# Mutating a minibinder against a Spirochaetota DUF3276 family protein

The binder covers a surface of β-strands and loops, rich in charged and aromatic side chains, on a DUF3276 family protein from a Spirochaetota bacterium. It is an 85-residue minibinder that meets this surface with its first and third helices and its C-terminal loop.

Target sequence: MDTFRCPGYDGATKLKKGADMGQRGELYSTRIFLDDGQKTFFFNVKENRYHDYYLNIVESRKGERGFKRSSLVVFDTDIDKFLEVLNKTMDAIRRRKGSPENTLTLSGGRREYILRLPPRGKPGLQLTEKREDATGFRRESLIVPVDSFDLFSEGLSKAVSAMKNA

Starting binder: GVEEMMQDALREIFIVLADALKYGDINAEDFVKKFKESKEKFEEIARLYERGEITEMELFEKMSAVLDEVQAEYLRDPRRDRRRR

Backbone model:
Amino acid sequence: MDTFRCPGYDGATKLKKGADMGQRGELYSTRIFLDDGQKTFFFNVKENRYHDYYLNIVESRKGERGFKRSSLVVFDTDIDKFLEVLNKTMDAIRRRKGSPENTLTLSGGRREYILRLPPRGKPGLQLTEKREDATGFRRESLIVPVDSFDLFSEGLSKAVSAMKNA
Amino acid sequence: GVEEMMQDALREIFIVLADALKYGDINAEDFVKKFKESKEKFEEIARLYERGEITEMELFEKMSAVLDEVQAEYLRDPRRDRRRR
Repeated sequence: MDTFRCPGYDGATKLKKGADMGQRGELYSTRIFLDDGQKTFFFNVKENRYHDYYLNIVESRKGERGFKRSSLVVFDTDIDKFLEVLNKTMDAIRRRKGSPENTLTLSGGRREYILRLPPRGKPGLQLTEKREDATGFRRESLIVPVDSFDLFSEGLSKAVSAMKNA
Repeated sequence: GVEEMMQDALREIFIVLADALKYGDINAEDFVKKFKESKEKFEEIARLYERGEITEMELFEKMSAVLDEVQAEYLRDPRRDRRRR
């Protein structure tokens, strides 16, 4: 059983080949714990059936009746542009430069990312992915508090490094 | 609770499989089979939690893994699809 660590600690799990994961499964996973375990981010590096690598960022939030999940996907071919805009937005938020909002269209037009200061609540980054699926357009949003930017960036950096070295 | 978490996860499975069906990656028989298999996995995970064999966080992680596996199977980069060799 994998052991959870104290809040704010990197919970990276070394992956085992072949047993429970399959060849196209999860290549790398790490997690960060926020708000005394009330919020967790997972940074997962996966391979799809077409041998594309992608980053799957998953937010777990504890609610009244269990954890709520939000997630988004960034393909390896889009990761550098995604990181450039992400870091620019986070930096602007840290420095309290207005109300930053930056939009990216990636994945051949199929995924739009909106990175901005949240409209309500504590200062932080709202990261939204809009994508089209069989039911229409879907939105998924993650919220990173400003005081967690360093921890978020550390976990993200480890996952991106793992993805680029796969 | 568990029931609500499972229903949310099944909705996500349905959407992924409906997309795959729309683009011809699976047929209707595959859709039904994959949806049923995912439902059975979620039910097994829910029973582990209800018996106290896994924590609430482990419940979340295991259900997320089922969803992520289905997503990885059918997720497409549209640029990659257009560039098939």

All structures and outcomes are computed, and none has been confirmed by experiment. Every mutation is in the binder, and each variant is compared with the parent sequence, the best design up to that point.

## 1. E61Q, Y74I and L75F

E61Q, Y74I and L75F together give a far poorer predicted binder. In the parent sequence, E61 on helix 3 forms a salt bridge with target R31, Y74 grazes target R49, and loop residue L75 packs against target Y54 and F75. The variant cannot be placed reliably. Losing the charge pair or crowding the aromatic patch could be responsible.

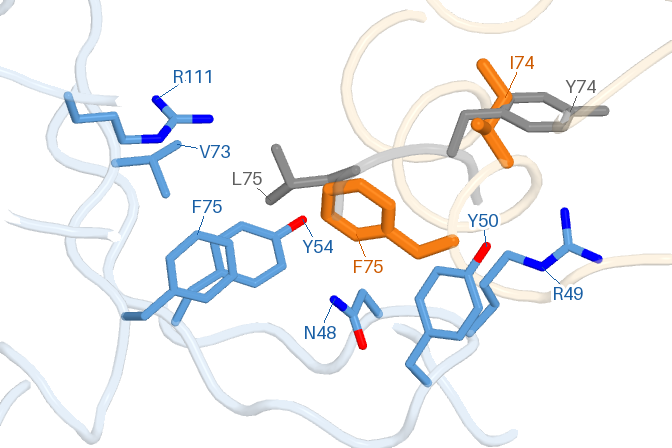
L75F and Y74I near target R49, Y54 and F75, with the variant laid onto the earlier pose; old side chains are gray, new ones orange and target residues blue. Each close-up shows one of several predicted models, with close polar atoms joined by dashes; a bond that most other predictions lack is treated as absent in the text.

## 2. I15D and L67E

With I15D and L67E, predicted binding is about the same. On helix 1, position 15 trades packing against target D133 and R138 for a like charge near D133. On helix 3, position 67 turns its packing on target R69 into a salt bridge. The two effects may cancel, and the parent sequence stays.

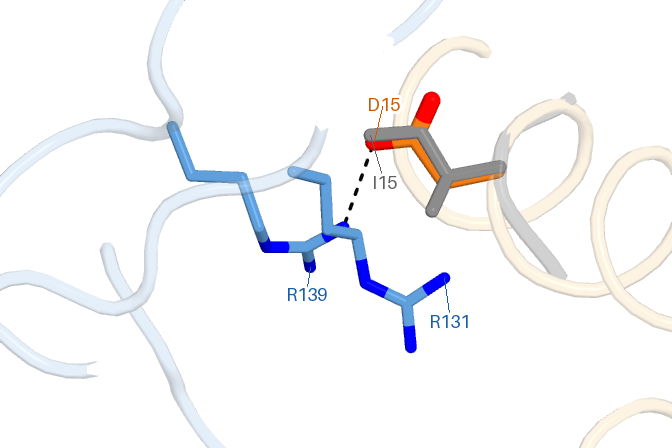
I15D near target R131 and R139, with the old binder laid onto the new pose.

## 3. E12L, I15F and Y23F

The variant carrying E12L, I15F and Y23F, all on helix 1, is a poorer predicted binder. L12 gives up the salt bridge to target R138, and F15 packs on R138 but no longer on target D133. F23 rests on target R110 without the tyrosine's hydrogen bond. Hydrophobic groups seem a poor exchange for polar interactions on this charged patch.

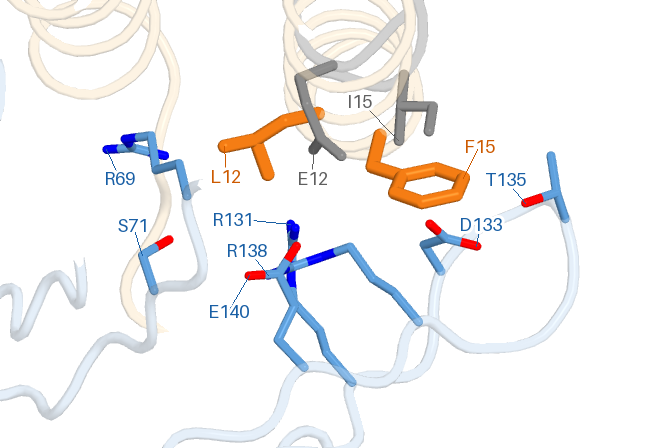
I15F and E12L beside target D133, R138 and E140.

## 4. L67D and P78Q

Combining L67D with P78Q yields a much poorer predicted binder, with no dependable pose. L67 previously packs on target R69, and P78 on target S107 and R110. Glutamate at 67 is tolerated in variant 2, so the cause may be aspartate's shorter reach and weaker helix preference, or the loss of proline's rigidity in the loop.

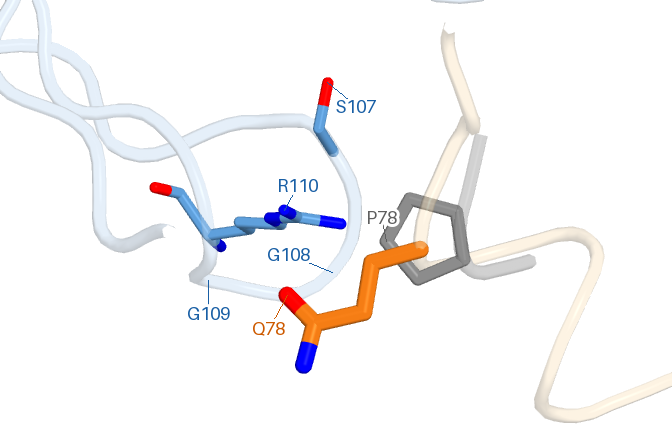
P78Q beside target S107, G108, G109 and R110.

## 5. Q71M and R79S

Q71M and R79S make a better predicted binder, which becomes the parent sequence. M71 on helix 3, like the glutamine before it, only brushes target Y54, N56 and V73. In the loop, S79 gives up arginine's hydrogen bond to target T77 and salt bridge to target D78. These changes do not explain the gain. Nearby, binder A72 adds a backbone hydrogen bond to target Y54 and binder L75 reaches target V73, suggesting closer seating.

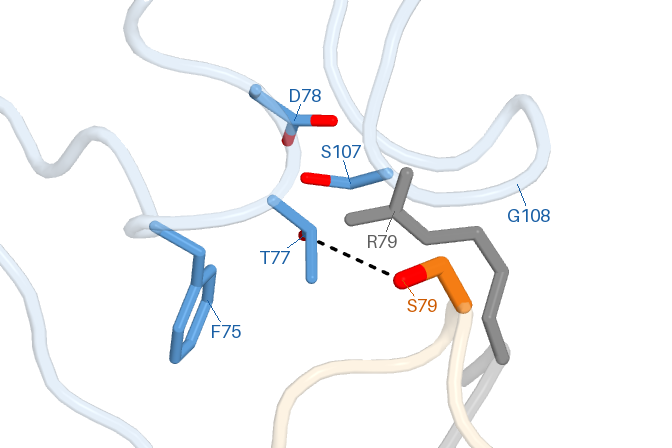
R79S near target T77, D78, S107 and G108.

## 6. E56F and R80Y

Introducing E56F and R80Y produces a far poorer predicted binder. In the parent sequence, E56 on helix 3 pairs with target K62 and packs on target F67, while loop residue R80 pairs with target D52 and D76. Aromatic rings cannot supply either charge, which may be why the variant's placement is uncertain.

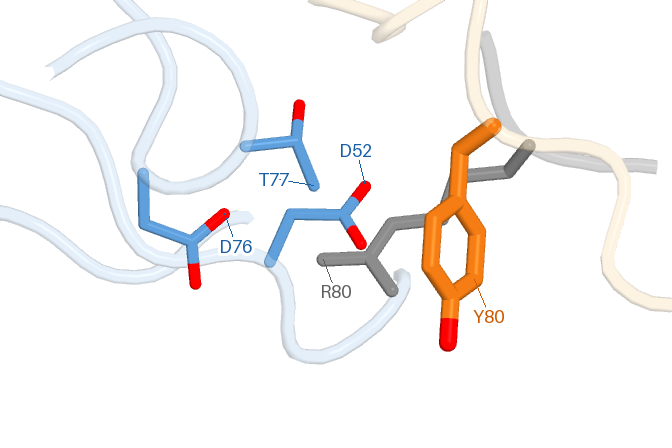
R80Y near target D52, D76 and T77.

## 7. D68Y and R80I

D68Y with R80I is a much poorer predicted binder, and no trustworthy pose emerges. The mutations remove the salt bridges from D68 on helix 3 to target K46 and R69, and from R80 to target D52 and D76. Variants 6 and 7 both neutralize position 80, pointing to a need for positive charge there, although each also removes an acid.

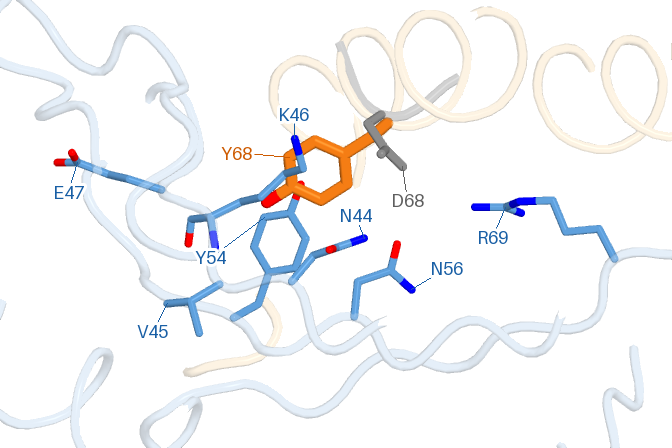
D68Y near target K46, N56 and R69, with the variant laid onto the earlier pose.

## 8. A9F and M63F

The pair A9F and M63F gives a better predicted binder and is carried forward. A9 on helix 1 has no lasting target contact, whereas F9 packs on target R69, whose flat guanidinium group suits an aromatic partner. Binder D68 loses its salt bridge to that arginine. Position 63 on helix 3 makes no stable target contact before or after, so any contribution from it is probably indirect.

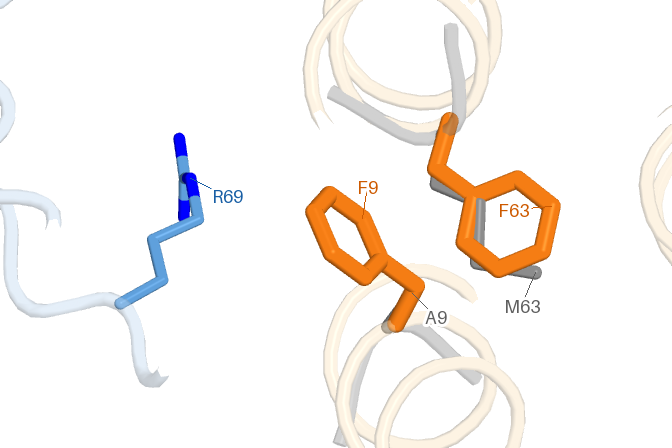
A9F and M63F with target R69.

## 9. E12K and D25P

E12K and D25P result in a poorer predicted binder. K12 pairs with target E140, relieving a like-charge approach but giving up the salt bridge to target R138. In the loop after helix 1, P25 packs on target Y50 in place of aspartate's salt bridge to target R49. Binder M5 and F60 also lose packing on target F67 and F42, respectively, so the new contacts apparently do not repay the losses.

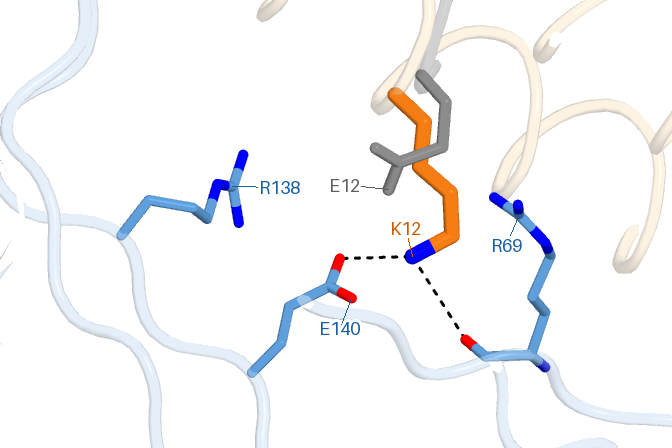
E12K near target R69, R138 and E140.

## 10. E56D, A72V and R80K

With E56D, A72V and R80K, the design is a better predicted binder and replaces the parent sequence. V72, at the end of helix 3, adds packing on target G25, K46 and N48, keeping the backbone hydrogen bond to target R49 but losing the one to target Y54. K80 preserves the salt bridge to target D52. D56 still packs on target F67 but no longer pairs with target K62. The valine's added packing is a plausible source of the gain, though it is not tested alone.

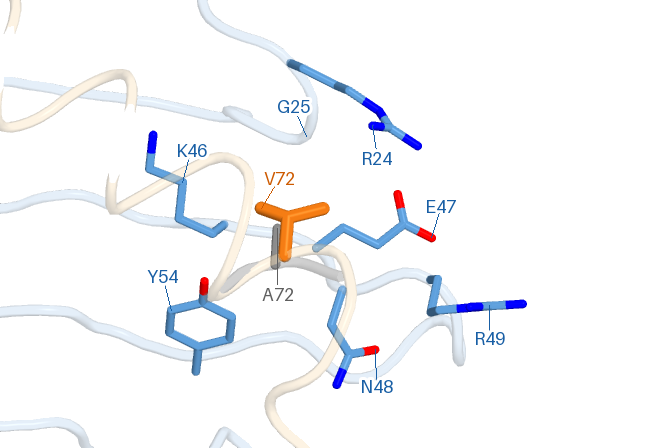
A72V among target G25, K46, N48 and R49.

## 11. F9Q, D56E and M71Q

Applying F9Q, D56E and M71Q leaves a poorer predicted binder. Q9 only skims target R69, where the phenylalanine packs. E56 lies on target F67 without recovering its earlier salt bridge, and Q71 is as peripheral as methionine. The lost aromatic contact is the clearest change, consistent with variant 8, but the two reversions may contribute.

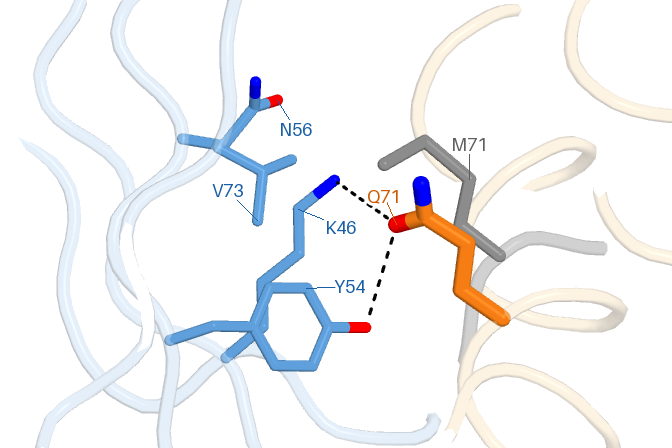
M71Q near target K46, Y54, N56 and V73.

## 12. E4I and R76V

E4I plus R76V is a poorer predicted binder. On helix 1, I4 merely packs on target R65, where glutamate forms a salt bridge. V76 keeps the loop's contact with target Y50, but binder E73 and P78 lose packing on target R49 and F75, respectively. The missing charge pair and a looser loop could both matter.

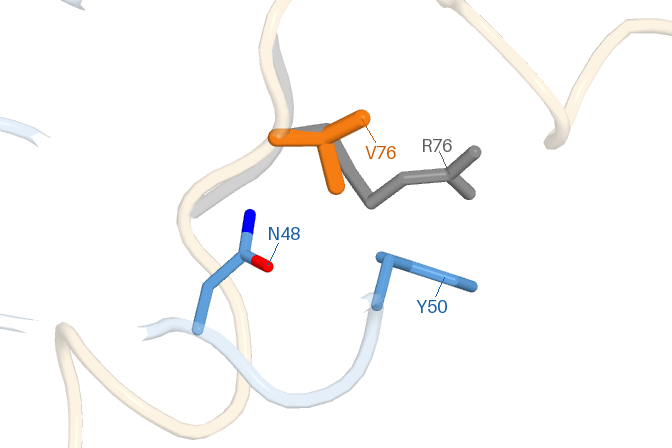
R76V near target N48 and Y50.

## 13. E61M, P78I and K80R

The combination of E61M, P78I and K80R makes a poorer predicted binder. M61 packs on target F42 but forfeits the salt bridge to target R31. I78 retains target R110 while losing proline's contacts with target F75 and S107. R80 adds a salt bridge to target D76 alongside the one to D52, evidently too little to compensate.

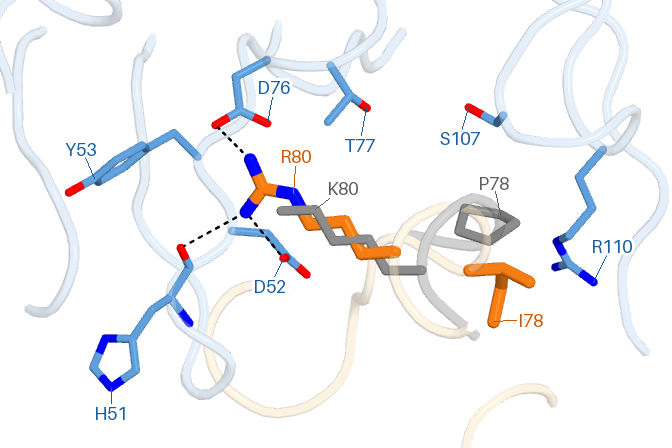
K80R and P78I near target D52, D76, S107 and R110.

## 14. I15Y and K80R

When I15Y accompanies K80R, the result is a poorer predicted binder. Y15 keeps isoleucine's packing on target D133 but not on target R138, and neighboring binder D19 loses its contacts with target D133 and A134. R80 again adds a salt bridge to target D76. As in variant 3, a ring at position 15 may fit less well than isoleucine, although the return to arginine could also carry a cost.

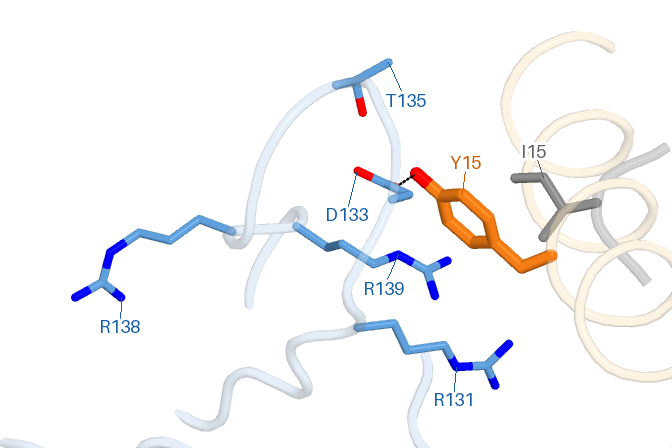
I15Y near target D133, T135 and R138.

## 15. M57T and R84Q

M57T and R84Q give a poorer predicted binder. On helix 3, the shorter T57 loses methionine's packing on target F67. Near the C-terminus, Q84 lacks the backbone hydrogen bond that R84 makes to target R110. Binder E12 also switches its salt bridge from target R138 to R139. Weaker anchoring at two separate sites may account for the decline.

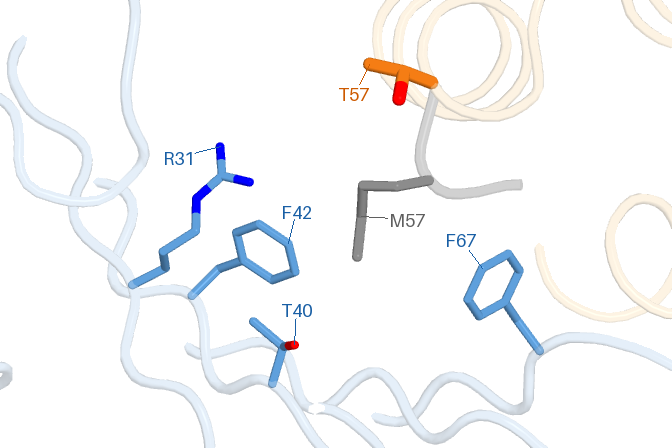
M57T near target R31, T40, F42 and F67.

## What the target wants from a binder

The best design is variant 10, which carries A9F, E56D, M63F, Q71M, A72V, R79S and R80K. It is a far better predicted binder than the starting design, and its interface is modelled with confidence.

Final binder: GVEEMMQDFLREIFIVLADALKYGDINAEDFVKKFKESKEKFEEIARLYERGEITDMELFEKFSAVLDEVMVEYLRDPSKDRRRR

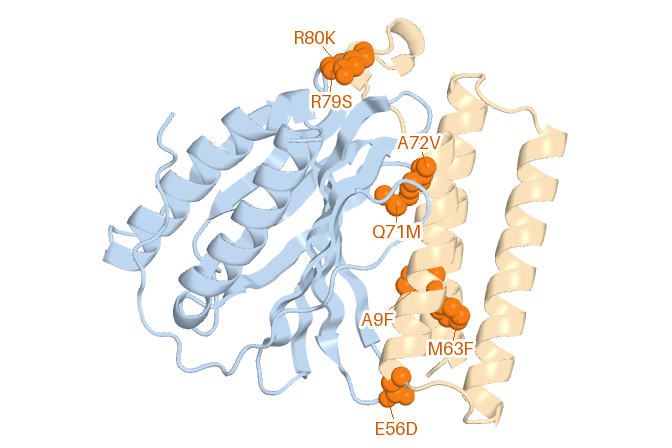
The final complex, with the target pale blue, the binder pale orange and side chains that differ from the start as orange spheres.

Because mutations always come in groups, the preferences at single positions are inferences. The predictions favor nonpolar packing at several sites: binder M5, M57 and F60 around target F67, an aromatic residue at 9 against target R69, and isoleucine at 15 against target D133 and R138. They also favor valine at 72 beside target K46 and N48, with L75 and P78 around target F75.

Around this packing, the predictions favor complementary charge: acids at binder positions 4, 12, 61 and 68, facing target R65, R138, R31 and K46, respectively, and a basic residue at 80, facing target D52. Not every salt bridge is needed, since the best design drops those of binder D25, E56 and R79.

The changes the predictions disfavor are replacing the retained charges with hydrophobic groups, putting a ring at 15, shortening M57 and removing the proline at 78.